Substitutions in a minibinder against barstar

The binder covers a surface of barstar made of helices, strands and the loops between them, where acidic side chains lie among aromatic ones. Barstar is the inhibitor of the ribonuclease barnase, and the version here comes from Actinomycetes.

Target sequence: MLPVMAKTLLRRRDGTFGALDETARTRRGEYVEGAIVLTVWGVEVLDTTLWDDVDHLWGYLADIVEDLVDGKDGGTYFPDQPVELSFRNIPREHVVVSVRAGEEKRTAAAPKDALLDALRTAGNEFFDWLDHVAPVDSGRERAKLNHRR

The starting design has 94 residues and faces the target with its second, third and fourth helices and the loop joining the last two.

Starting sequence: PSEPLDRLDSVEARIRASPDADSPENQDLLERIARRKALIEQVLAEFGDEVPDDLSALRQFRARTSRSGGRREPRAKEREARFLAELAALEERY

Predicted structure:
């Protein structure tokens, strides 16, 4: 079992979720509705109940990866709901991942390299898919995801 | 001259009164409306004395969303415009 796993699921019109390699798009080609599932040591700190505009959320996560690589903490609220996602550096090359949704809070400590690898892998997969299905260029977001000191 | 929360309440009531209120499409719209109301309500509860209206509350939330150094500032204006356009479209449909 990998310490950290991340994947992106797309939300269908009926409220169910499917993989990125589906050919269905969002209705207007505007925002991409879906969920980022983030698992730390088998615990889902993010799950499908926290679905949102994942094209924007991945952009925020790319900024966070860049911040973490530079030794900074990172965080964001979700694009369209009052859910706070935060990443705080702690000793021994670990990062505390925290998700706060109303009164519910989930936290887990992840090895930093494993977290960055999982976010880079899933994020690059998402932006590759996005550039294929939409007339956009995600080069800036990829540069941030792949940022190294 | 209604605030976004009042407009959302009105559209919600119209959807619930429609003959196909229980359809999956209308249930999805009701969920989306509930999320937007909850967002505005949470920010108003947190900053109520500091913000004069619902749009100001949403702008406060979006300023916090850009906490990673403000890199999402242009998207905040885009999201407000989208929200208002979507609300207006729902009001026309229902």
């Amino acid at each position: 079992m990998l310490p950290v796993m991340a994947k992106t699921l797309l939300r269908r019109r009926d409220g169910t979720f499917g993989a990125l390699d589906e050919t269905a798009r969002t209705r207007r080609g505007e925002y991409v509705e879906g969920a980022i599932v983030l698992t730390v040591w088998g615990v889902e700190v993010l799950d499908t109940t926290l679905w949102d505009d994942v094209d924007h959320l991945w952009g925020y996560l790319a900024d966070i990866v860049e911040d973490l690589v530079d030794g900074k903490d990172g965080g964001t609220y979700f694009p369209d709901q009052p859910v706070e996602l935060s990443f705080r550096n702690i000793p021994r090359e670990h990062v505390v991942v925290s998700v706060r949704a109303g009164e519910e809070k989930r936290t887990a400590a992840a090895p930093k390299d494993a977290l960055l690898d999982a976010l880079r892998t899933a994020g690059n997969e998402f932006f590759d898919w996005l550039d294929h299905v939409a007339p956009v260029d995600s080069g800036r977001e990829r540069a941030k995801l792949n940022h190294r000191r | 001259p209604s605030e976004p929360l009042d407009r959302l309440d009105s559209v919600e009531a119209r959807i619930r009164a429609s003959p196909d209120a229980d359809s999956p499409e209308n249930q999805d719209l009701l969920e989306r409306i509930a999320r937007r109301k909850a967002l505005i309500e949470q920010v108003l509860a947190e900053f109520g004395d500091e913000v004069p209206d619902d749009l100001s509350a949403l702008r406060q939330f979006r300023a916090r969303t850009s906490r990673s150094g403000g890199r999402r500032e242009p998207r905040a204006k885009e999201r407000e415009a989208r929200f208002l356009a979507e609300l207006a479209a729902l009001e026309e449909r229902y």

All structures and binding changes here come from a model's predictions, and none is measured. Each variant is made from the best design so far, called the reference, and compared with it. Substitutions always refer to the binder.

1. R79K. Arg79, in helix 4, forms salt bridges with the target's Asp53 and Asp80, hydrogen bonds to His56 and the Pro79 backbone, and rests against Tyr31 and Pro79. Predicted binding is essentially unchanged, and the starting design remains the reference. In a shifted pose, lysine keeps only Tyr31 and Asp53, which suggests that a positive charge on a long side chain is enough here.

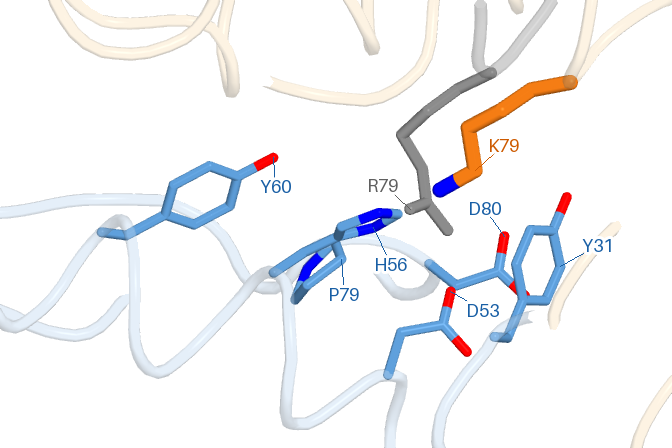
R79K, with the old side chain in gray, the new one in orange and target residues, including Tyr31, Asp53, His56 and Asp80, in blue. Here and below, any dashes link polar atoms that lie close in one sampled model; some don't hold up in repeat predictions, and the text doesn't count them.

2. R82F. One turn along helix 4, Arg82 lies against the target's Tyr31 and pairs with Asp53. The modelled interface deteriorates, so the substitution is dropped. Phenylalanine contacts Gly29, Glu30 and Tyr31 but cannot form the salt bridge. The binder also shifts, and its Phe61 and Arg64 lose contacts with the target's Tyr77. The added packing apparently does not repay these losses.

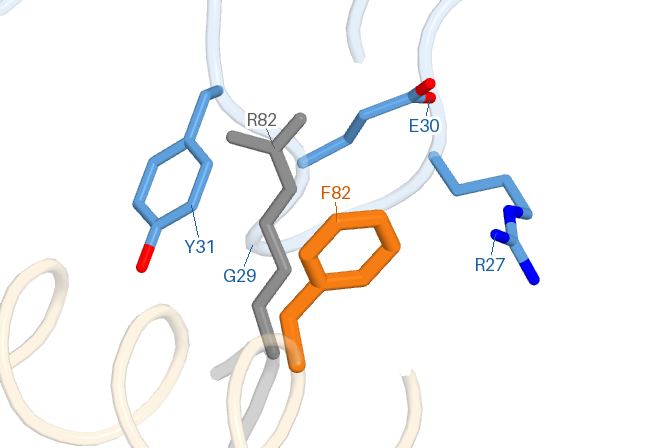
R82F near the target's Gly29, Glu30 and Tyr31, with the old binder superimposed on the new pose.

3. R36V. Arg36, in helix 2, forms a salt bridge with the target's Asp80. This variant is far less likely to bind, by the model, and is discarded. No reliable binding arrangement emerges. Valine is short and uncharged, so the missing salt bridge is a plausible cause.

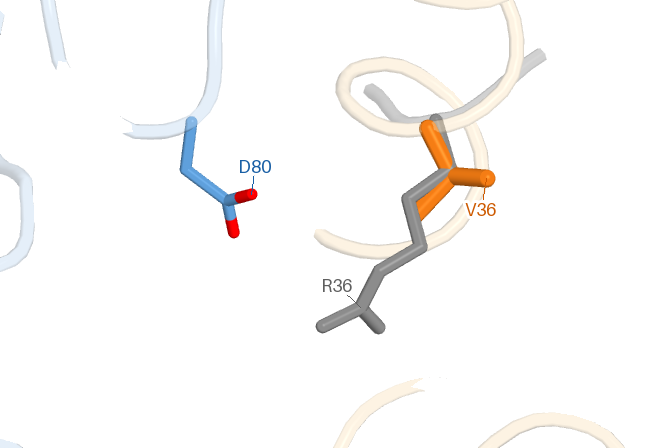
R36V and the target's Asp80.

4. R35V. The neighboring Arg35 lies along the target's Trp51 and hydrogen bonds to its backbone. Predicted binding is weaker, and the reference stands. The model cannot place the variant with confidence. Valine probably lacks the reach to cover the indole ring, and its side chain has no hydrogen bond donor.

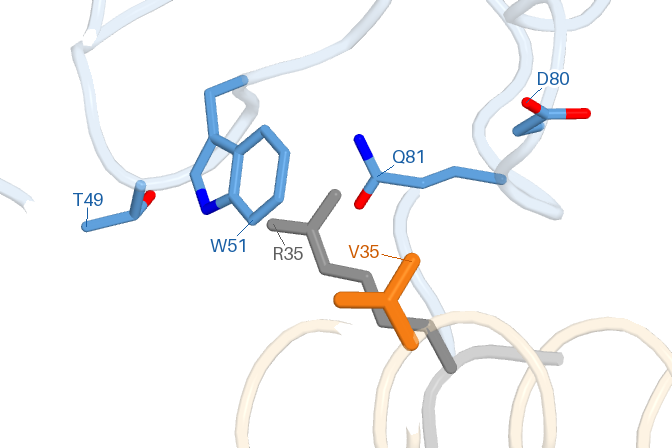
R35V with the target's Thr49, Trp51, Asp80 and Gln81.

5. R82Y. Tyrosine replaces the helix 4 arginine that contacts the target's Tyr31 and Asp53. The substitution is predicted to impair binding and is not kept. The ring still meets Tyr31, but the salt bridge is gone, and in the shifted pose the binder's Arg64 loses its hydrogen bond to Tyr77. Together with R82F, this suggests that an aromatic ring is no substitute for the charge.

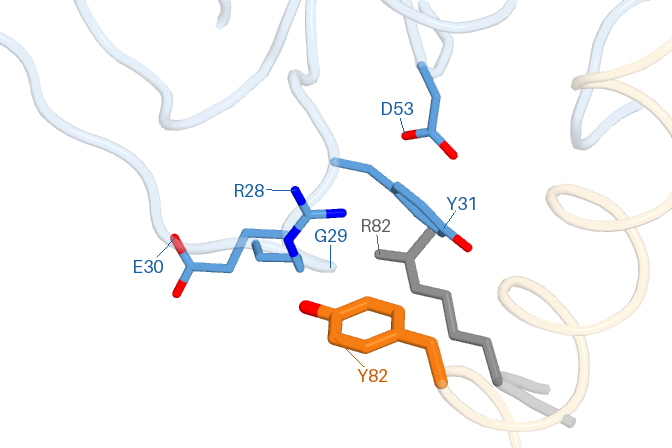
R82Y among the target's Gly29, Glu30, Tyr31 and Asp53.

6. R35K+L39I. In helix 2, Arg35 contacts the ring and backbone of the target's Trp51, while Leu39 sits against Gln81 and Pro82. The modelled interface improves, and this variant becomes the reference. Lys35 preserves the Trp51 contacts and adds Gln81, and Ile39 lies on Asp80 and Gln81. As the pose adjusts, the binder's Ala38 meets Pro82, Arg62 hydrogen bonds to the Pro79 backbone, and the Thr65 backbone bonds to Tyr60. A closer fit along this target loop may explain the gain, though neither substitution can be credited alone.

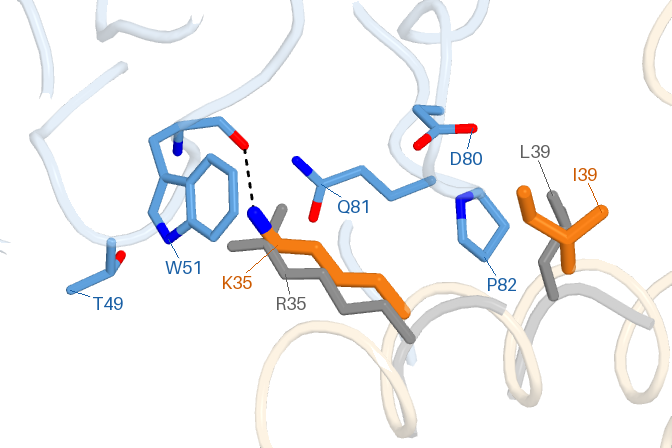
R35K+L39I beside the target's Trp51, Asp80, Gln81 and Pro82.

7. E31V. Glu31, in helix 2, pairs with the target's Arg11 and both touches and hydrogen bonds to Trp51. The model finds no appreciable change in binding, so the reference keeps its glutamate. Valine retains only the packing on Trp51, implying that the polar contacts at this position contribute little on balance.

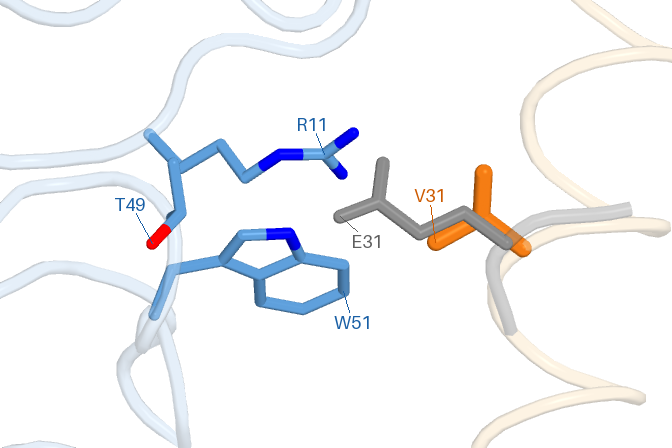
E31V with the target's Arg11, Thr49 and Trp51.

8. F61V+R79Y. Phe61, in helix 3, nestles against the target's Tyr77, Gln81 and Pro82, while Arg79 in helix 4 engages Tyr31, Asp53, His56 and Asp80. Predicted binding is sharply reduced, and neither substitution is retained. Val61 reaches only Gln81, and Tyr79 merely leans on Asp80. Losing the aromatic packing, the salt bridges or both could account for the drop.

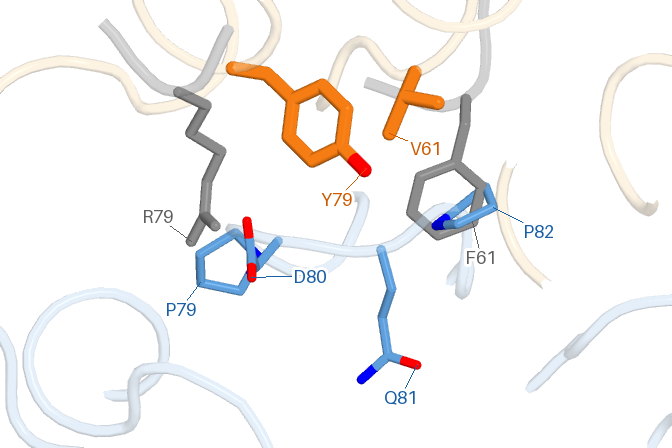
F61V+R79Y near the target's Pro79, Asp80, Gln81 and Pro82, with the old binder superimposed on the new pose.

9. R36E. This reverses the charge of the helix 2 arginine paired with the target's Asp80. Predicted binding is much weaker, and Arg36 stays. The model finds no dependable pose. Glutamate would likely repel Asp80, although the similar result with valine suggests that losing the arginine is damaging enough.

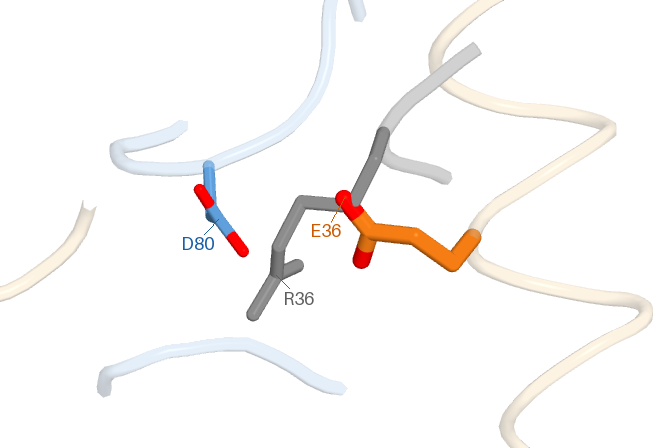
R36E and the target's Asp80.

10. E78G. Glu78, in helix 4, only grazes the target's Gly29 and Tyr31. The variant is less likely to bind, by the model, and is set aside. Glycine still brushes Tyr31, so the contacts explain little. Its flexibility may destabilize the helix that presents the binder's Arg79 and Arg82.

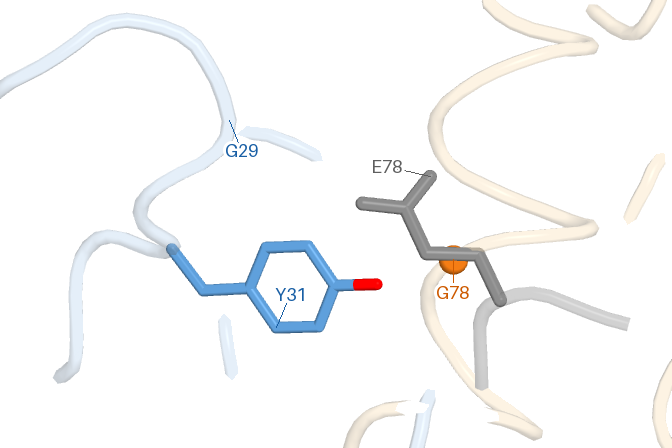
E78G near the target's Gly29 and Tyr31.

11. E73Y. Glu73, in the loop before helix 4, touches and hydrogen bonds to the target's Tyr60. The substitution is predicted to improve binding and joins R35K+L39I in the reference. Tyrosine packs against Tyr60 without the hydrogen bond. Elsewhere, the binder's Lys35 bonds to the Thr49 backbone, Val43 meets Pro82 and Glu46 pairs with Arg100, while Glu31 leaves Trp51 and Lys35 leaves Gln81. A neutral ring probably suits this aromatic, acid-rich target helix better than a carboxylate.

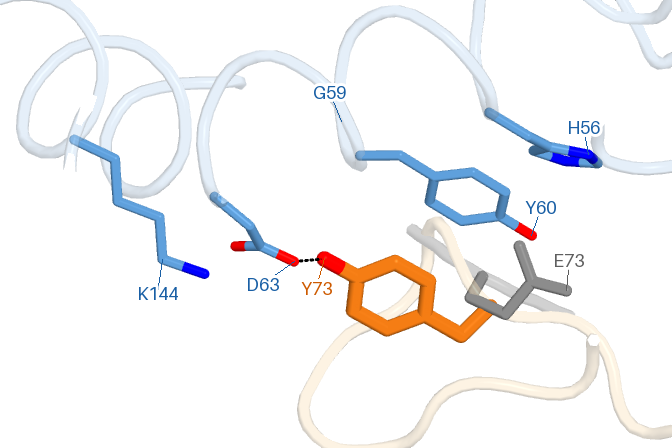
E73Y with the target's His56, Gly59, Tyr60, Asp63 and Lys144.

12. R36H+E78I. Arg36 in helix 2 supplies the salt bridge to the target's Asp80, and Glu78 in helix 4 is only marginally in contact with Tyr31. The modelled interface deteriorates severely, and the pair is rejected. No trustworthy pose remains. Histidine is shorter than arginine and mostly neutral, so the result fits the earlier losses at position 36, though E78I may also contribute.

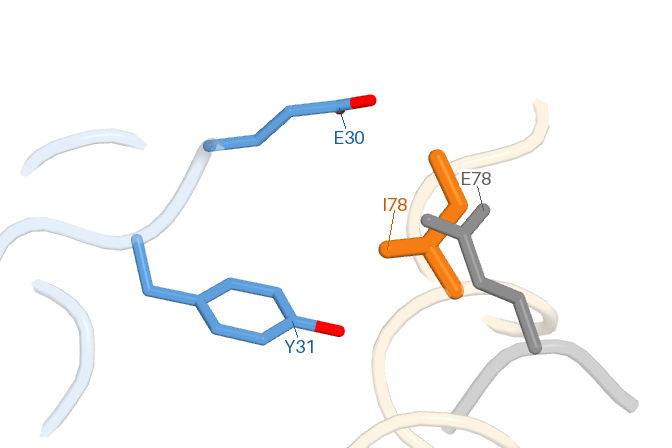
E78I near the target's Glu30 and Tyr31.

13. R71D. Arg71, in the loop after helix 3, has no consistent target contact in the current reference. Predicted binding is reduced, and the arginine is retained. Aspartate makes only a glancing contact with the target's His56, which does not explain the loss. Longer-range repulsion from this acidic surface is one possibility.

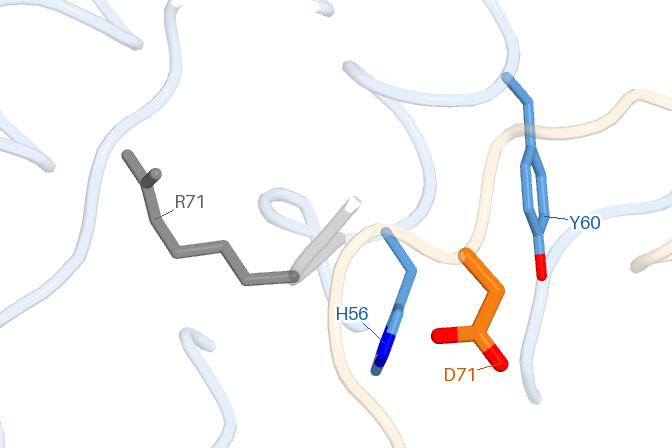
R71D near the target's His56 and Tyr60, with the old binder superimposed on the new pose.

14. D28H. Asp28, in helix 2, forms a salt bridge with the target's Arg11 and touches Asp14. Predicted binding is stronger, so D28H is carried forward alongside R35K+L39I+E73Y. His28 hydrogen bonds to Arg11 and Glu33 and packs against Trp51. The pose shifts, bringing the binder's Glu31 back to Trp51, pairing Arg32 with Asp80 and letting Lys35 bond to Gln81, while the contacts of Lys35 with Thr49 and Val43 with Pro82 lapse. Histidine can both donate and accept hydrogen bonds, which probably suits a site with charges of both signs.

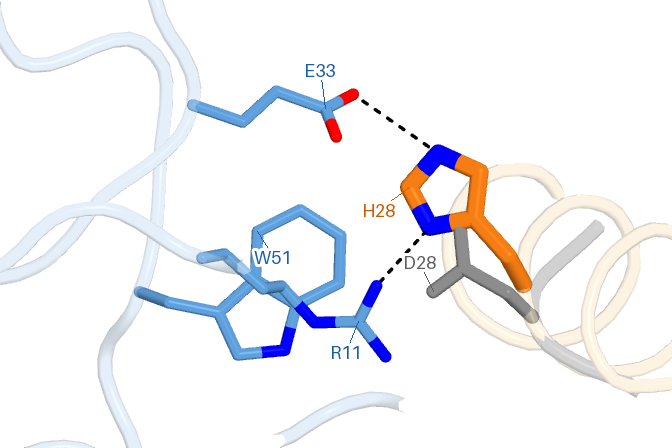
D28H with the target's Arg11, Glu33 and Trp51, the old binder superimposed on the new pose.

15. R32I. Arg32, in helix 2, lies against the target's Trp51 and forms salt bridges with Glu33, Asp53 and Asp80. The substitution is predicted to impair binding greatly and is dropped. The model no longer settles on a credible pose, presumably because isoleucine leaves this cluster of carboxylates without its positive partner.

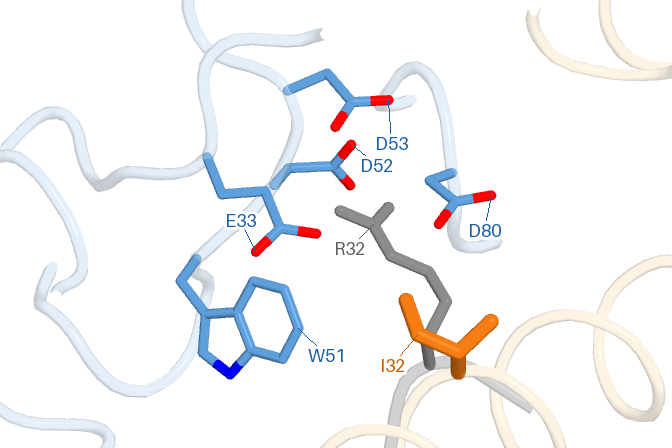
R32I among the target's Glu33, Trp51, Asp53 and Asp80.

16. R71A+R79G. The loop residue Arg71 has no stable partner, whereas Arg79 in helix 4 contacts the target's Tyr31, Asp53, His56, Pro79 and Asp80. By the model, this variant is much less likely to bind, and the reference is unchanged. Neither new residue holds a target contact, and as the binder moves, its Ser68 loses Asp67 and its Arg72 loses contacts with Asp63. Removing the Arg79 side chain is the likelier cause, but R71A is not tested alone.

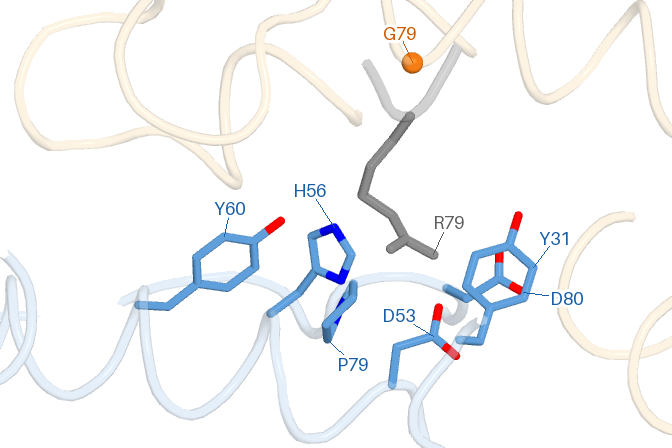
R79G with the target's Tyr31, Asp53, His56, Pro79 and Asp80.

17. R32Y+F61V. Arg32 in helix 2 engages the target's Glu33, Trp51, Asp53 and Asp80, and Phe61 in helix 3 covers Tyr77, Gln81 and Pro82. Predicted binding falls steeply, so both original residues stay. Tyr32 keeps only Trp51, Val61 has no lasting contact, and the binder's His28 slides from Glu33 and Trp51 toward Asp14 and Gly15. Losing Arg32 could suffice, given R32I, which leaves the cost of F61V uncertain.

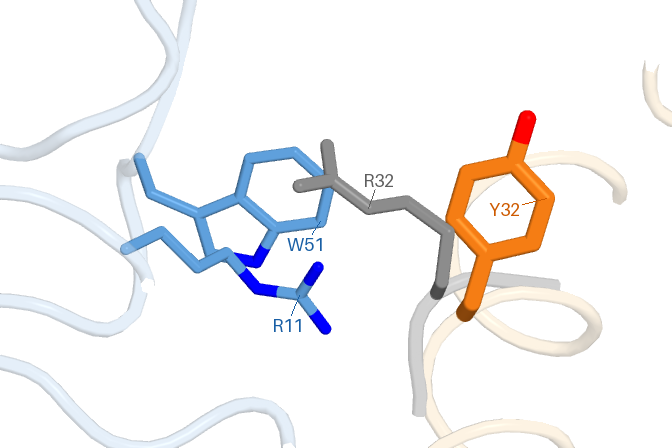
R32Y near the target's Arg11 and Trp51, with the old binder superimposed on the new pose.

18. E25W+S68T. Glu25, in helix 2, makes no regular target contact, and Ser68, in the loop after helix 3, hydrogen bonds to the target's Asp67. The modelled interface deteriorates markedly, and the variant is discarded. Neither new residue engages the target consistently. In the altered pose, the binder's His28 leaves Glu33 and Trp51, and Glu31 loses Arg11. The contacts do not reveal which substitution drives this rearrangement.

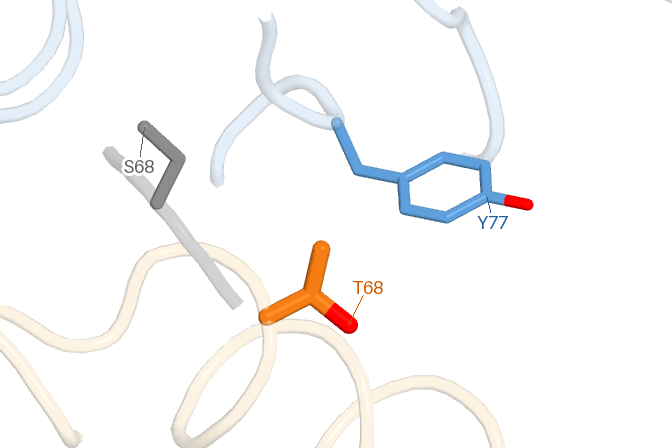
S68T near the target's Tyr77, with the old binder superimposed on the new pose.

The best design is variant 14, which carries D28H+R35K+L39I+E73Y. Its predicted binding is far stronger than that of the starting design, and the model is confident in its interface.

Final sequence: PSEPLDRLDSVEARIRASPDADSPENQHLLERIAKRKAIIEQVLAEFGDEVPDDLSALRQFRARTSRSGGRRYPRAKEREARFLAELAALEERY

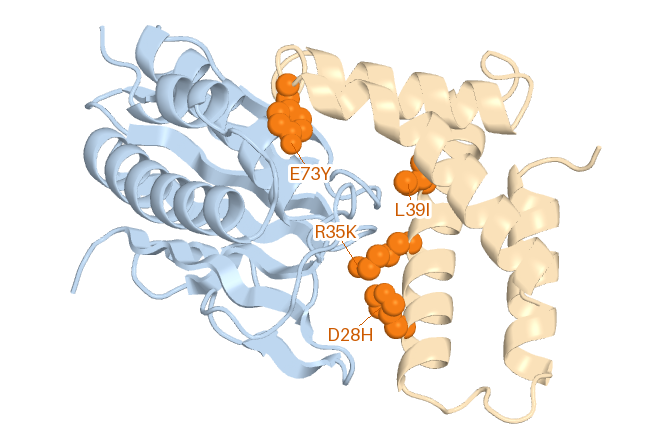
The final complex, with the target in pale blue, the binder in pale orange and the side chains that differ from the start as orange spheres.

Against this target, the predictions favor long, positive side chains facing the acidic patch of Glu33, Asp53 and Asp80. The binder's Arg32 and Arg36 have the clearest support, followed by Arg82, which pairs with Asp53 in the starting design. Position 79 accepts arginine or lysine.

Around the target's Trp51, the model favors histidine at binder position 28 and a long hydrogen bond donor at 35, where lysine is favored in combination with Ile39. Position 31 tolerates valine. On the target's Tyr60, it prefers tyrosine to glutamate at binder position 73, and in the final complex that ring also meets His56, Gly59 and Glu141. The binder's Phe61 covers Tyr77, Gln81 and Pro82 and seems worth preserving, although it is only ever changed alongside another residue.

The predictions argue against neutral or acidic replacements for the arginines at the acidic patch, valine at 35, aspartate at 71 and glycine at 78. Even positions with little direct contact can change predicted binding.